# A nanobody against ribosomal protein bS20

The target is small ribosomal subunit protein bS20 from Cycloclasticus.

Target sequence: MANSAQALKRAKQSEQNRQLNMAARTRLRTKIKRVVYSAEEGNAEVTEAAYHEAVPYIDGAVTKGIIHKNKAARLKSRLNARIVKLKQA

Starting nanobody, numbered sequentially along the chain: QVQLVESGGGLVQPGGSLRLSCAASGFSIEFYDMGWFRQDPGKEREFVAALDWITDSAAYADSVKGRFTISRDNAKNTLYLQMNNPKPEDTAVYYCARERDDSDDYDDDDYGYWGQGTQVTVSS

Folding the sequences together gives this model.
Amino acid sequence: MANSAQALKRAKQSEQNRQLNMAARTRLRTKIKRVVYSAEEGNAEVTEAAYHEAVPYIDGAVTKGIIHKNKAARLKSRLNARIVKLKQA
Amino acid sequence: QVQLVESGGGLVQPGGSLRLSCAASGFSIEFYDMGWFRQDPGKEREFVAALDWITDSAAYADSVKGRFTISRDNAKNTLYLQMNNPKPEDTAVYYCARERDDSDDYDDDDYGYWGQGTQVTVSS
């Protein structure tokens, strides 16, 4: 990504906090993506298991200040809706 | 089928404003990193702005910081670029991009899906 490092330089203190949480953000991304990808494959039982595994990481991200509680609620609602859709199919 | 369709380009006066839209289909933008890039004829495509879907944090190229704003509307499945105070140097074809598919890849710097682009011309 050209020039993205320069764009981030001016948020130095905020970027330092973001980088300290980078591993937690990456882990959260991985857990949520497993839900998204398994839902696209159509496996309701795998998707539901992945969702339950992701929930503690979503909630933990709020505690760590990575995401706001309203974002966490929307993520959980959206992911659960995918499970409901799969079970109806 | 992942598809990105940009719109909203056109002619704009310096100091004016323009909002670009990117309608996404085949996936939910809520769960993917999205970005805007631009390209002048004969030059390499350059980064303009990106939105982190986890944190909702935005990153901008230095040349547009403070003037352009990336945003999205998850309900409309649409990404936006608000271009305030455009300059003649901002004249380019603007492309919407989505991160590549990779369930095991943690590299979120790569984009794998691109729109056809929308021309923005800032009069000199």

All structures and outcomes here are model predictions, untested by experiment.

## CDR1 and the hydrophobic patch

The first design changes F to M at position 31 and S to P at position 57. The binder's F31 packs against target I32, V36, L75, L79 and R82, and its backbone hydrogen-bonds to target K33; S57 has no steady contact. By the score, this design is inferior to the start, which remains the reference. No reliable pose emerges. Flexible methionine may fill the patch less well than a ring, though proline could also distort CDR2.

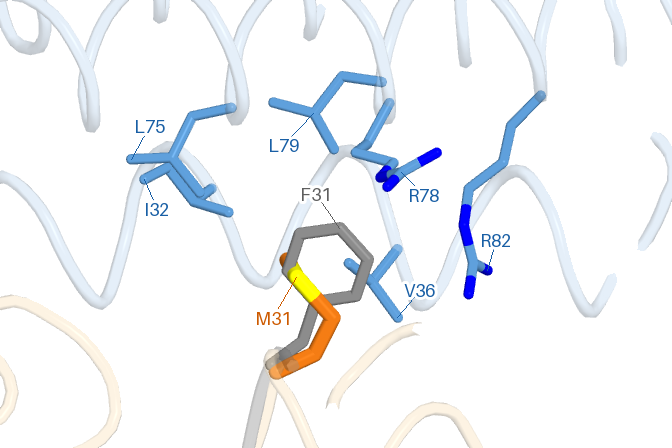
F to M at position 31, overlaid on the reference pose near target I32, V36, L75 and L79, with the old side chain gray, the new orange and target residues blue. Only one of the repeated predictions is pictured each time, with dashes for its possible hydrogen bonds; only those that persist from model to model count as bonds in the text.

Next comes D to E at position 33, where the binder's aspartate forms a salt bridge with target R25. The result is inferior by the score, and its placement is uncertain. Since the charge is unchanged, the extra length probably fits poorly.

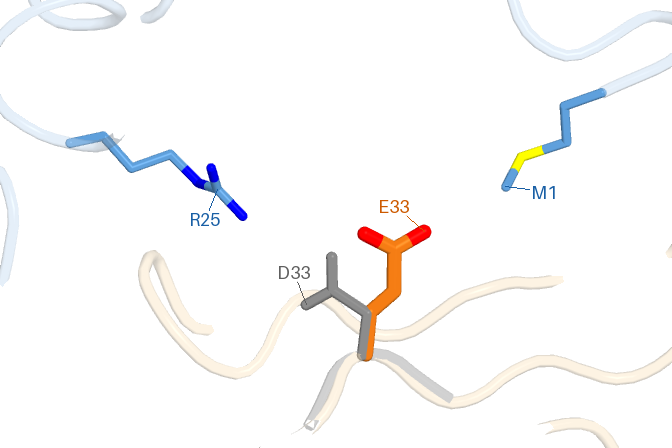
D to E at position 33, overlaid on the reference pose near target R25.

Now S to R at position 28 joins D to A at position 105. The binder's S28 hydrogen-bonds to target R82, while D105 has no lasting contact. The score rates the pair far inferior. The model cannot place it confidently; repulsion between the new arginine and R82 is one plausible cause.

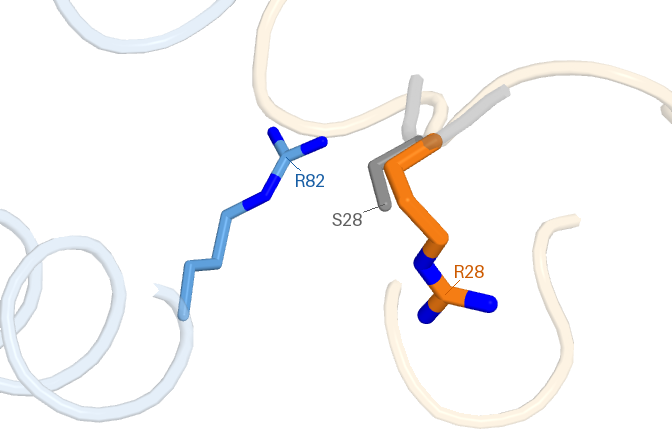
S to R at position 28, with target R82.

Another design combines F to I at position 31, on the hydrophobic patch, with D to Y at position 101, which grazes target Y37. It is inferior by the score and has no dependable pose. Isoleucine may cover too little of the patch, but the tyrosine could also be responsible.

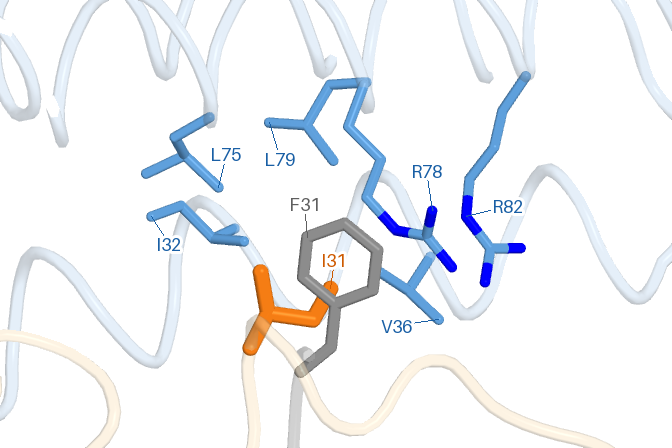
F to I at position 31, with target I32, V36, L75 and L79.

F to Y at position 31 and D to S at position 33 alter the patch contact and the bridge to target R25 together. This design also scores as inferior, with its pose unresolved. A hydroxyl may be costly to bury among hydrophobic residues, and serine cannot form a salt bridge.

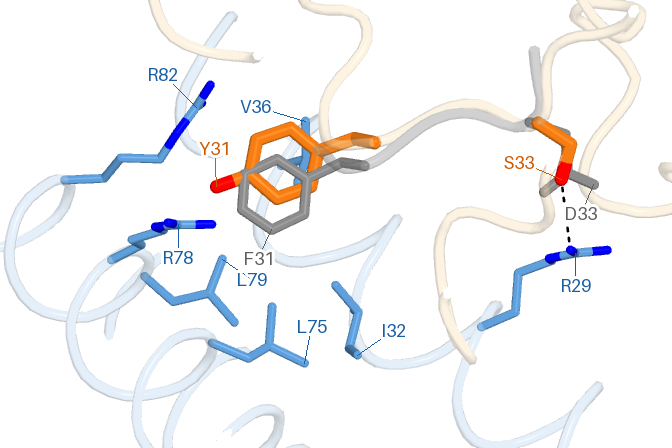
F to Y at position 31 and D to S at position 33, with target R29, I32, V36 and L75.

## The acidic residues of CDR2

The binder's D52 and D56 form salt bridges with target R25 and K71, respectively. Changing D to Y at both positions gives a design far inferior by the score. No convincing complex is predicted. Replacing two negative charges with bulky rings probably suits this basic surface poorly, although their separate effects are unknown.

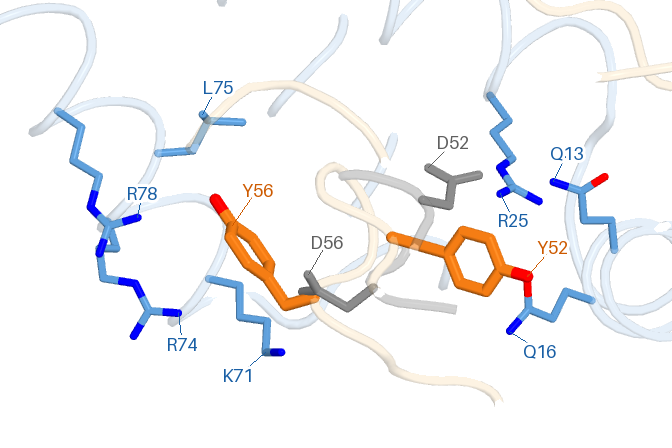
D to Y at positions 52 and 56, with target R25, K71 and R74.

## In and around CDR1

The next mutations are Y to F at position 32 and D to S at position 107. The binder's Y32 hydrogen-bonds to target E40; D107 has no steady contact. Superior by the score, this design becomes the reference. The pose shifts, and F32 packs against target K33 and Y37, while S107 stays uninvolved. Losing the hydroxyl may free the ring to settle there, though the CDR3 mutation could contribute.

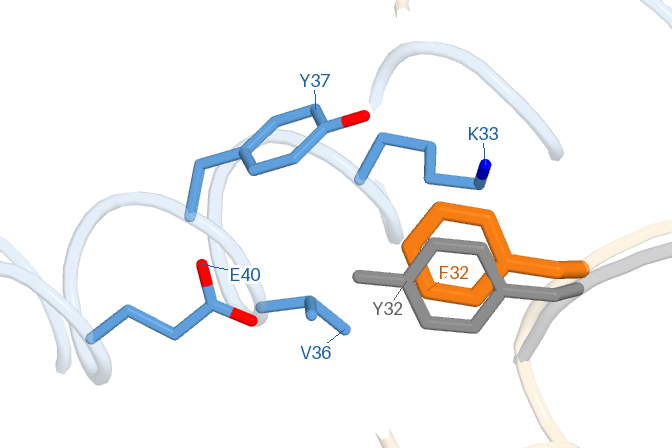
Y to F at position 32, with target K33, V36, Y37 and E40.

S to Y at position 28 is paired with F to Y at position 31, replacing the serine bonded to target R82 and the ring on the patch. The design is far inferior by the score. In a shifted pose, both tyrosines lie against target R25 and I66, and Y31 also contacts target L28 and K71. The binder's D33 and I54 lose R25, and its W53 loses target K33. The new contacts apparently cannot make up for leaving the patch.

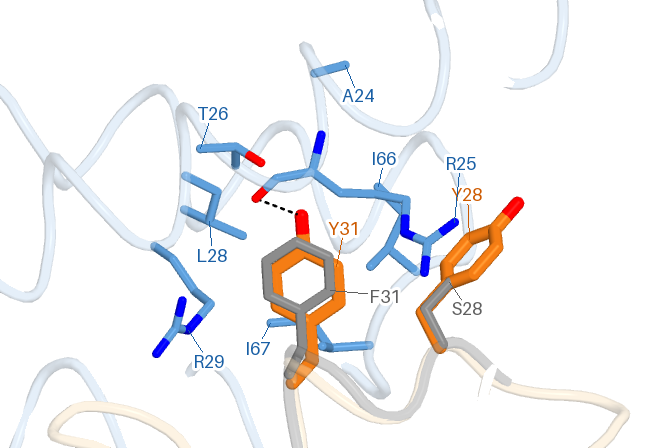
S to Y at position 28 and F to Y at position 31, with the old binder overlaid on the new pose near target R25, L28 and I66.

I to F at position 29 changes a binder residue with no steady target contact. The score finds it superior, so F29 is carried forward. It makes no steady contact either, but a close approach between the binder's R72 and target K71, both positive, disappears. Direct contacts do not explain the gain; the ring may reshape the loop.

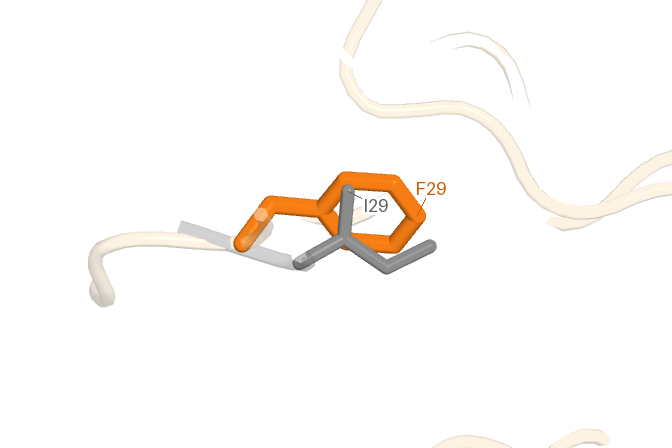
I to F at position 29, with no target residue near enough to draw.

## Contacts across the three loops

I to L at position 54 comes with D to N at position 110. The binder's I54 packs against target R25 and R29 and makes a backbone hydrogen bond to target K71; D110 has no stable contact. This design is superior by the score, and both mutations enter the reference. L54 loses that bond but adds packing with target L28 and I67, while N110 remains uninvolved. The binder's D101 gains a hydrogen bond to target Y37, and F31 loses its backbone bond. Leucine's branching may reach the hydrophobic residues better, though its effect is not isolated.

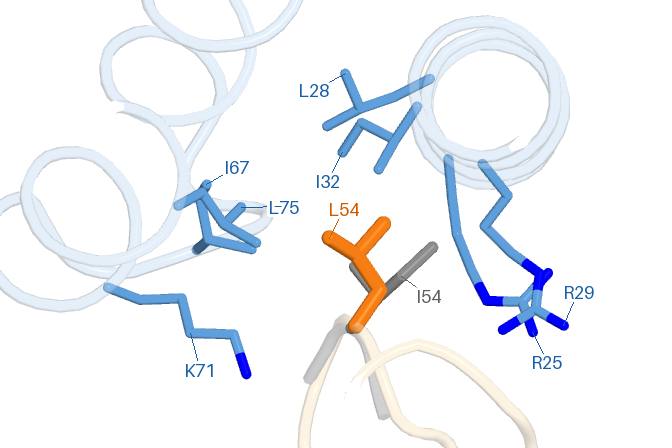
I to L at position 54, with target R25, L28, R29 and I67.

Next are S to A at position 28 and D to N at position 33. In the current reference, the binder's S28 hydrogen-bonds to target E40 and R82, and D33 bridges to target R29. The pair proves superior by the score and is kept. Both new residues only brush the target. The binder's D52 and T55 lose contact with target R25, and its E99 loses R29. In exchange, F31 regains its backbone bond, F32 reaches target V36, and D101 packs against target Y37. Closer seating on that helix may outweigh the lost polar contacts.

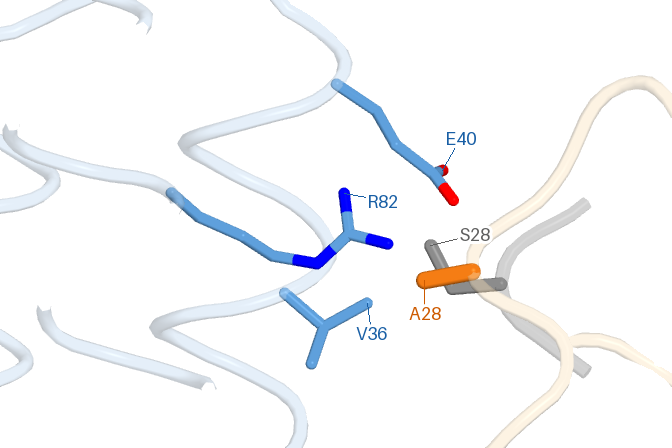
S to A at position 28, with target V36, E40 and R82.

L to I at position 54 accompanies T to Y at position 55. The binder's L54 packs against target L28, R29 and I67, while T55 skims target R25, R29 and I66. By the score, the result is far inferior. Y55 packs against R25 and I66, but I54 retains only R29, which the binder's W53 loses. The bulky tyrosine may displace the loop, compounding the loss of leucine's reach.

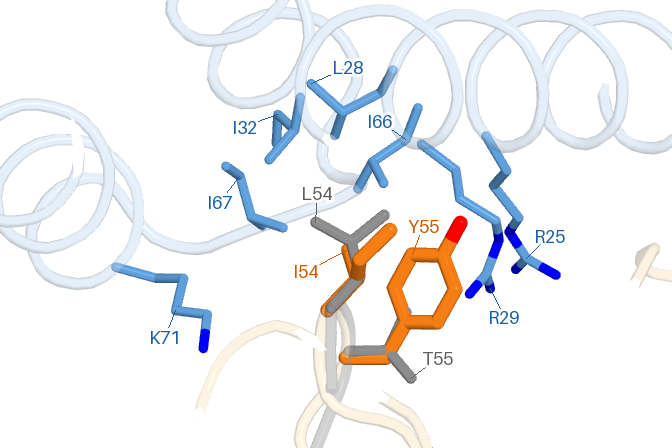
L to I at position 54 and T to Y at position 55, with target R25, L28, R29, I66 and I67.

A to T at position 28 and F to D at position 31 replace a light contact with target V36, E40 and R82 and the ring on the patch. The design scores as far inferior, without a trustworthy pose. Burying a charge among hydrophobic side chains is the likeliest problem.

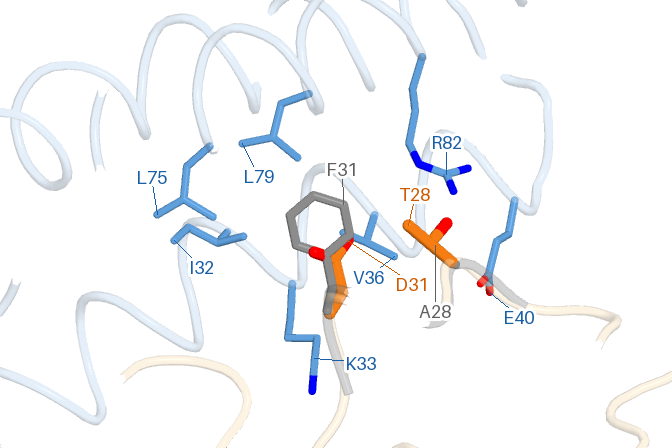
A to T at position 28 and F to D at position 31, overlaid on the reference pose near target I32, V36, L79 and R82.

Then come W to K at position 53 and T to E at position 55. The binder's W53 packs against target R29, I32 and K33, with a backbone hydrogen bond to target K71; T55 makes only glancing contacts. This pair is far inferior by the score, and its pose is uncertain. Lysine probably hurts by removing a broad ring and adding positive charge among basic residues.

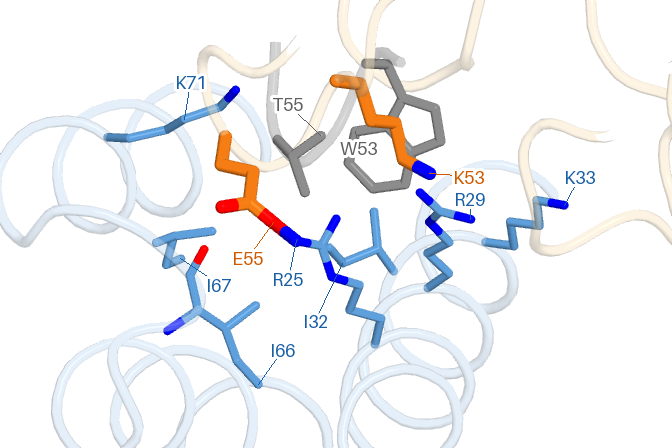
W to K at position 53 and T to E at position 55, with target R29, I32, K33 and K71.

## The rim of the interface

F to M at position 27 and N to R at position 33 change residues that lightly touch target E40 and R29, respectively. The score marks this design as inferior. M27 has no steady contact, R33 sits close to R29, and the binder's F32 loses target V36. Charge repulsion may be unseating CDR1.

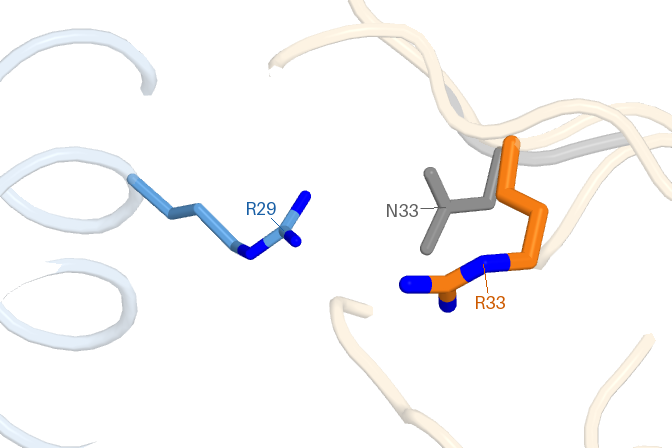
N to R at position 33, with target R29.

F to L at position 27 is combined with D to N at position 56, altering the light contact with target E40 and the salt bridge to target K71. The outcome is far inferior by the score. L27 packs against E40, but N56 hardly reaches K71, and the binder's F32 again loses target V36. The missing bridge probably matters, and F27 may help support CDR1.

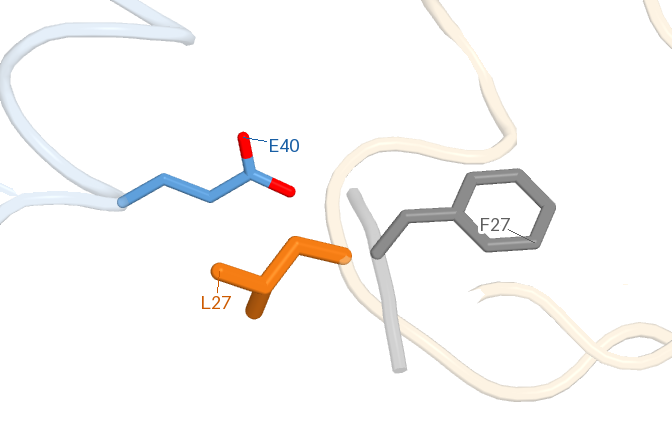
F to L at position 27, with target E40.

## What the target wants

The best design carries A28, F29, F32, N33, L54, S107 and N110. It is far superior to the start by the score, with a confidently predicted interface.

Final sequence: QVQLVESGGGLVQPGGSLRLSCAASGFAFEFFNMGWFRQDPGKEREFVAALDWLTDSAAYADSVKGRFTISRDNAKNTLYLQMNNPKPEDTAVYYCARERDDSDDYSDDNYGYWGQGTQVTVSS

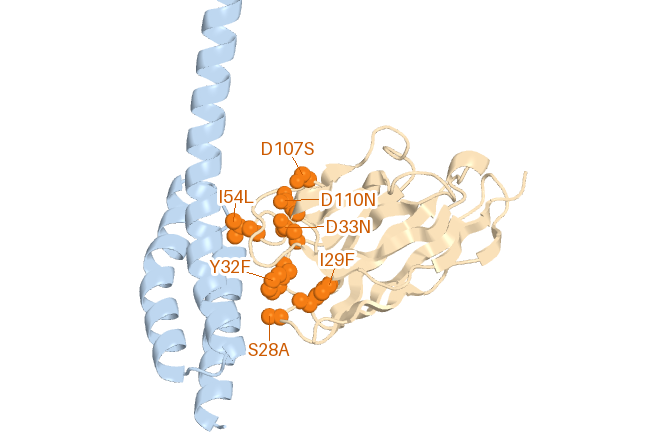
The final complex, with the target pale blue, the binder pale orange and mutated side chains as orange spheres.

The predictions favor a hydrophobic center: the binder's F31 on target I32, V36, L75 and L79, its F32 against target K33, V36 and Y37, its W53 across target R29, I32 and K33, and its L54 reaching target L28 and I67. Around this center they favor acidic side chains, with the binder's E30, D52, D56 and E99 pairing with target R78, R29, K71 and K33, respectively. The binder's D101 adds a hydrogen bond to target Y37.

In the binder, the predictions also favor a small residue at position 28, asparagine at 33 and phenylalanine at 27 and 29. They argue against replacing F31, adding positive charge beside the target's basic residues, placing a bulky ring at 55 or neutralizing D56. Most of these mutations appear in pairs, so their individual effects remain inferences.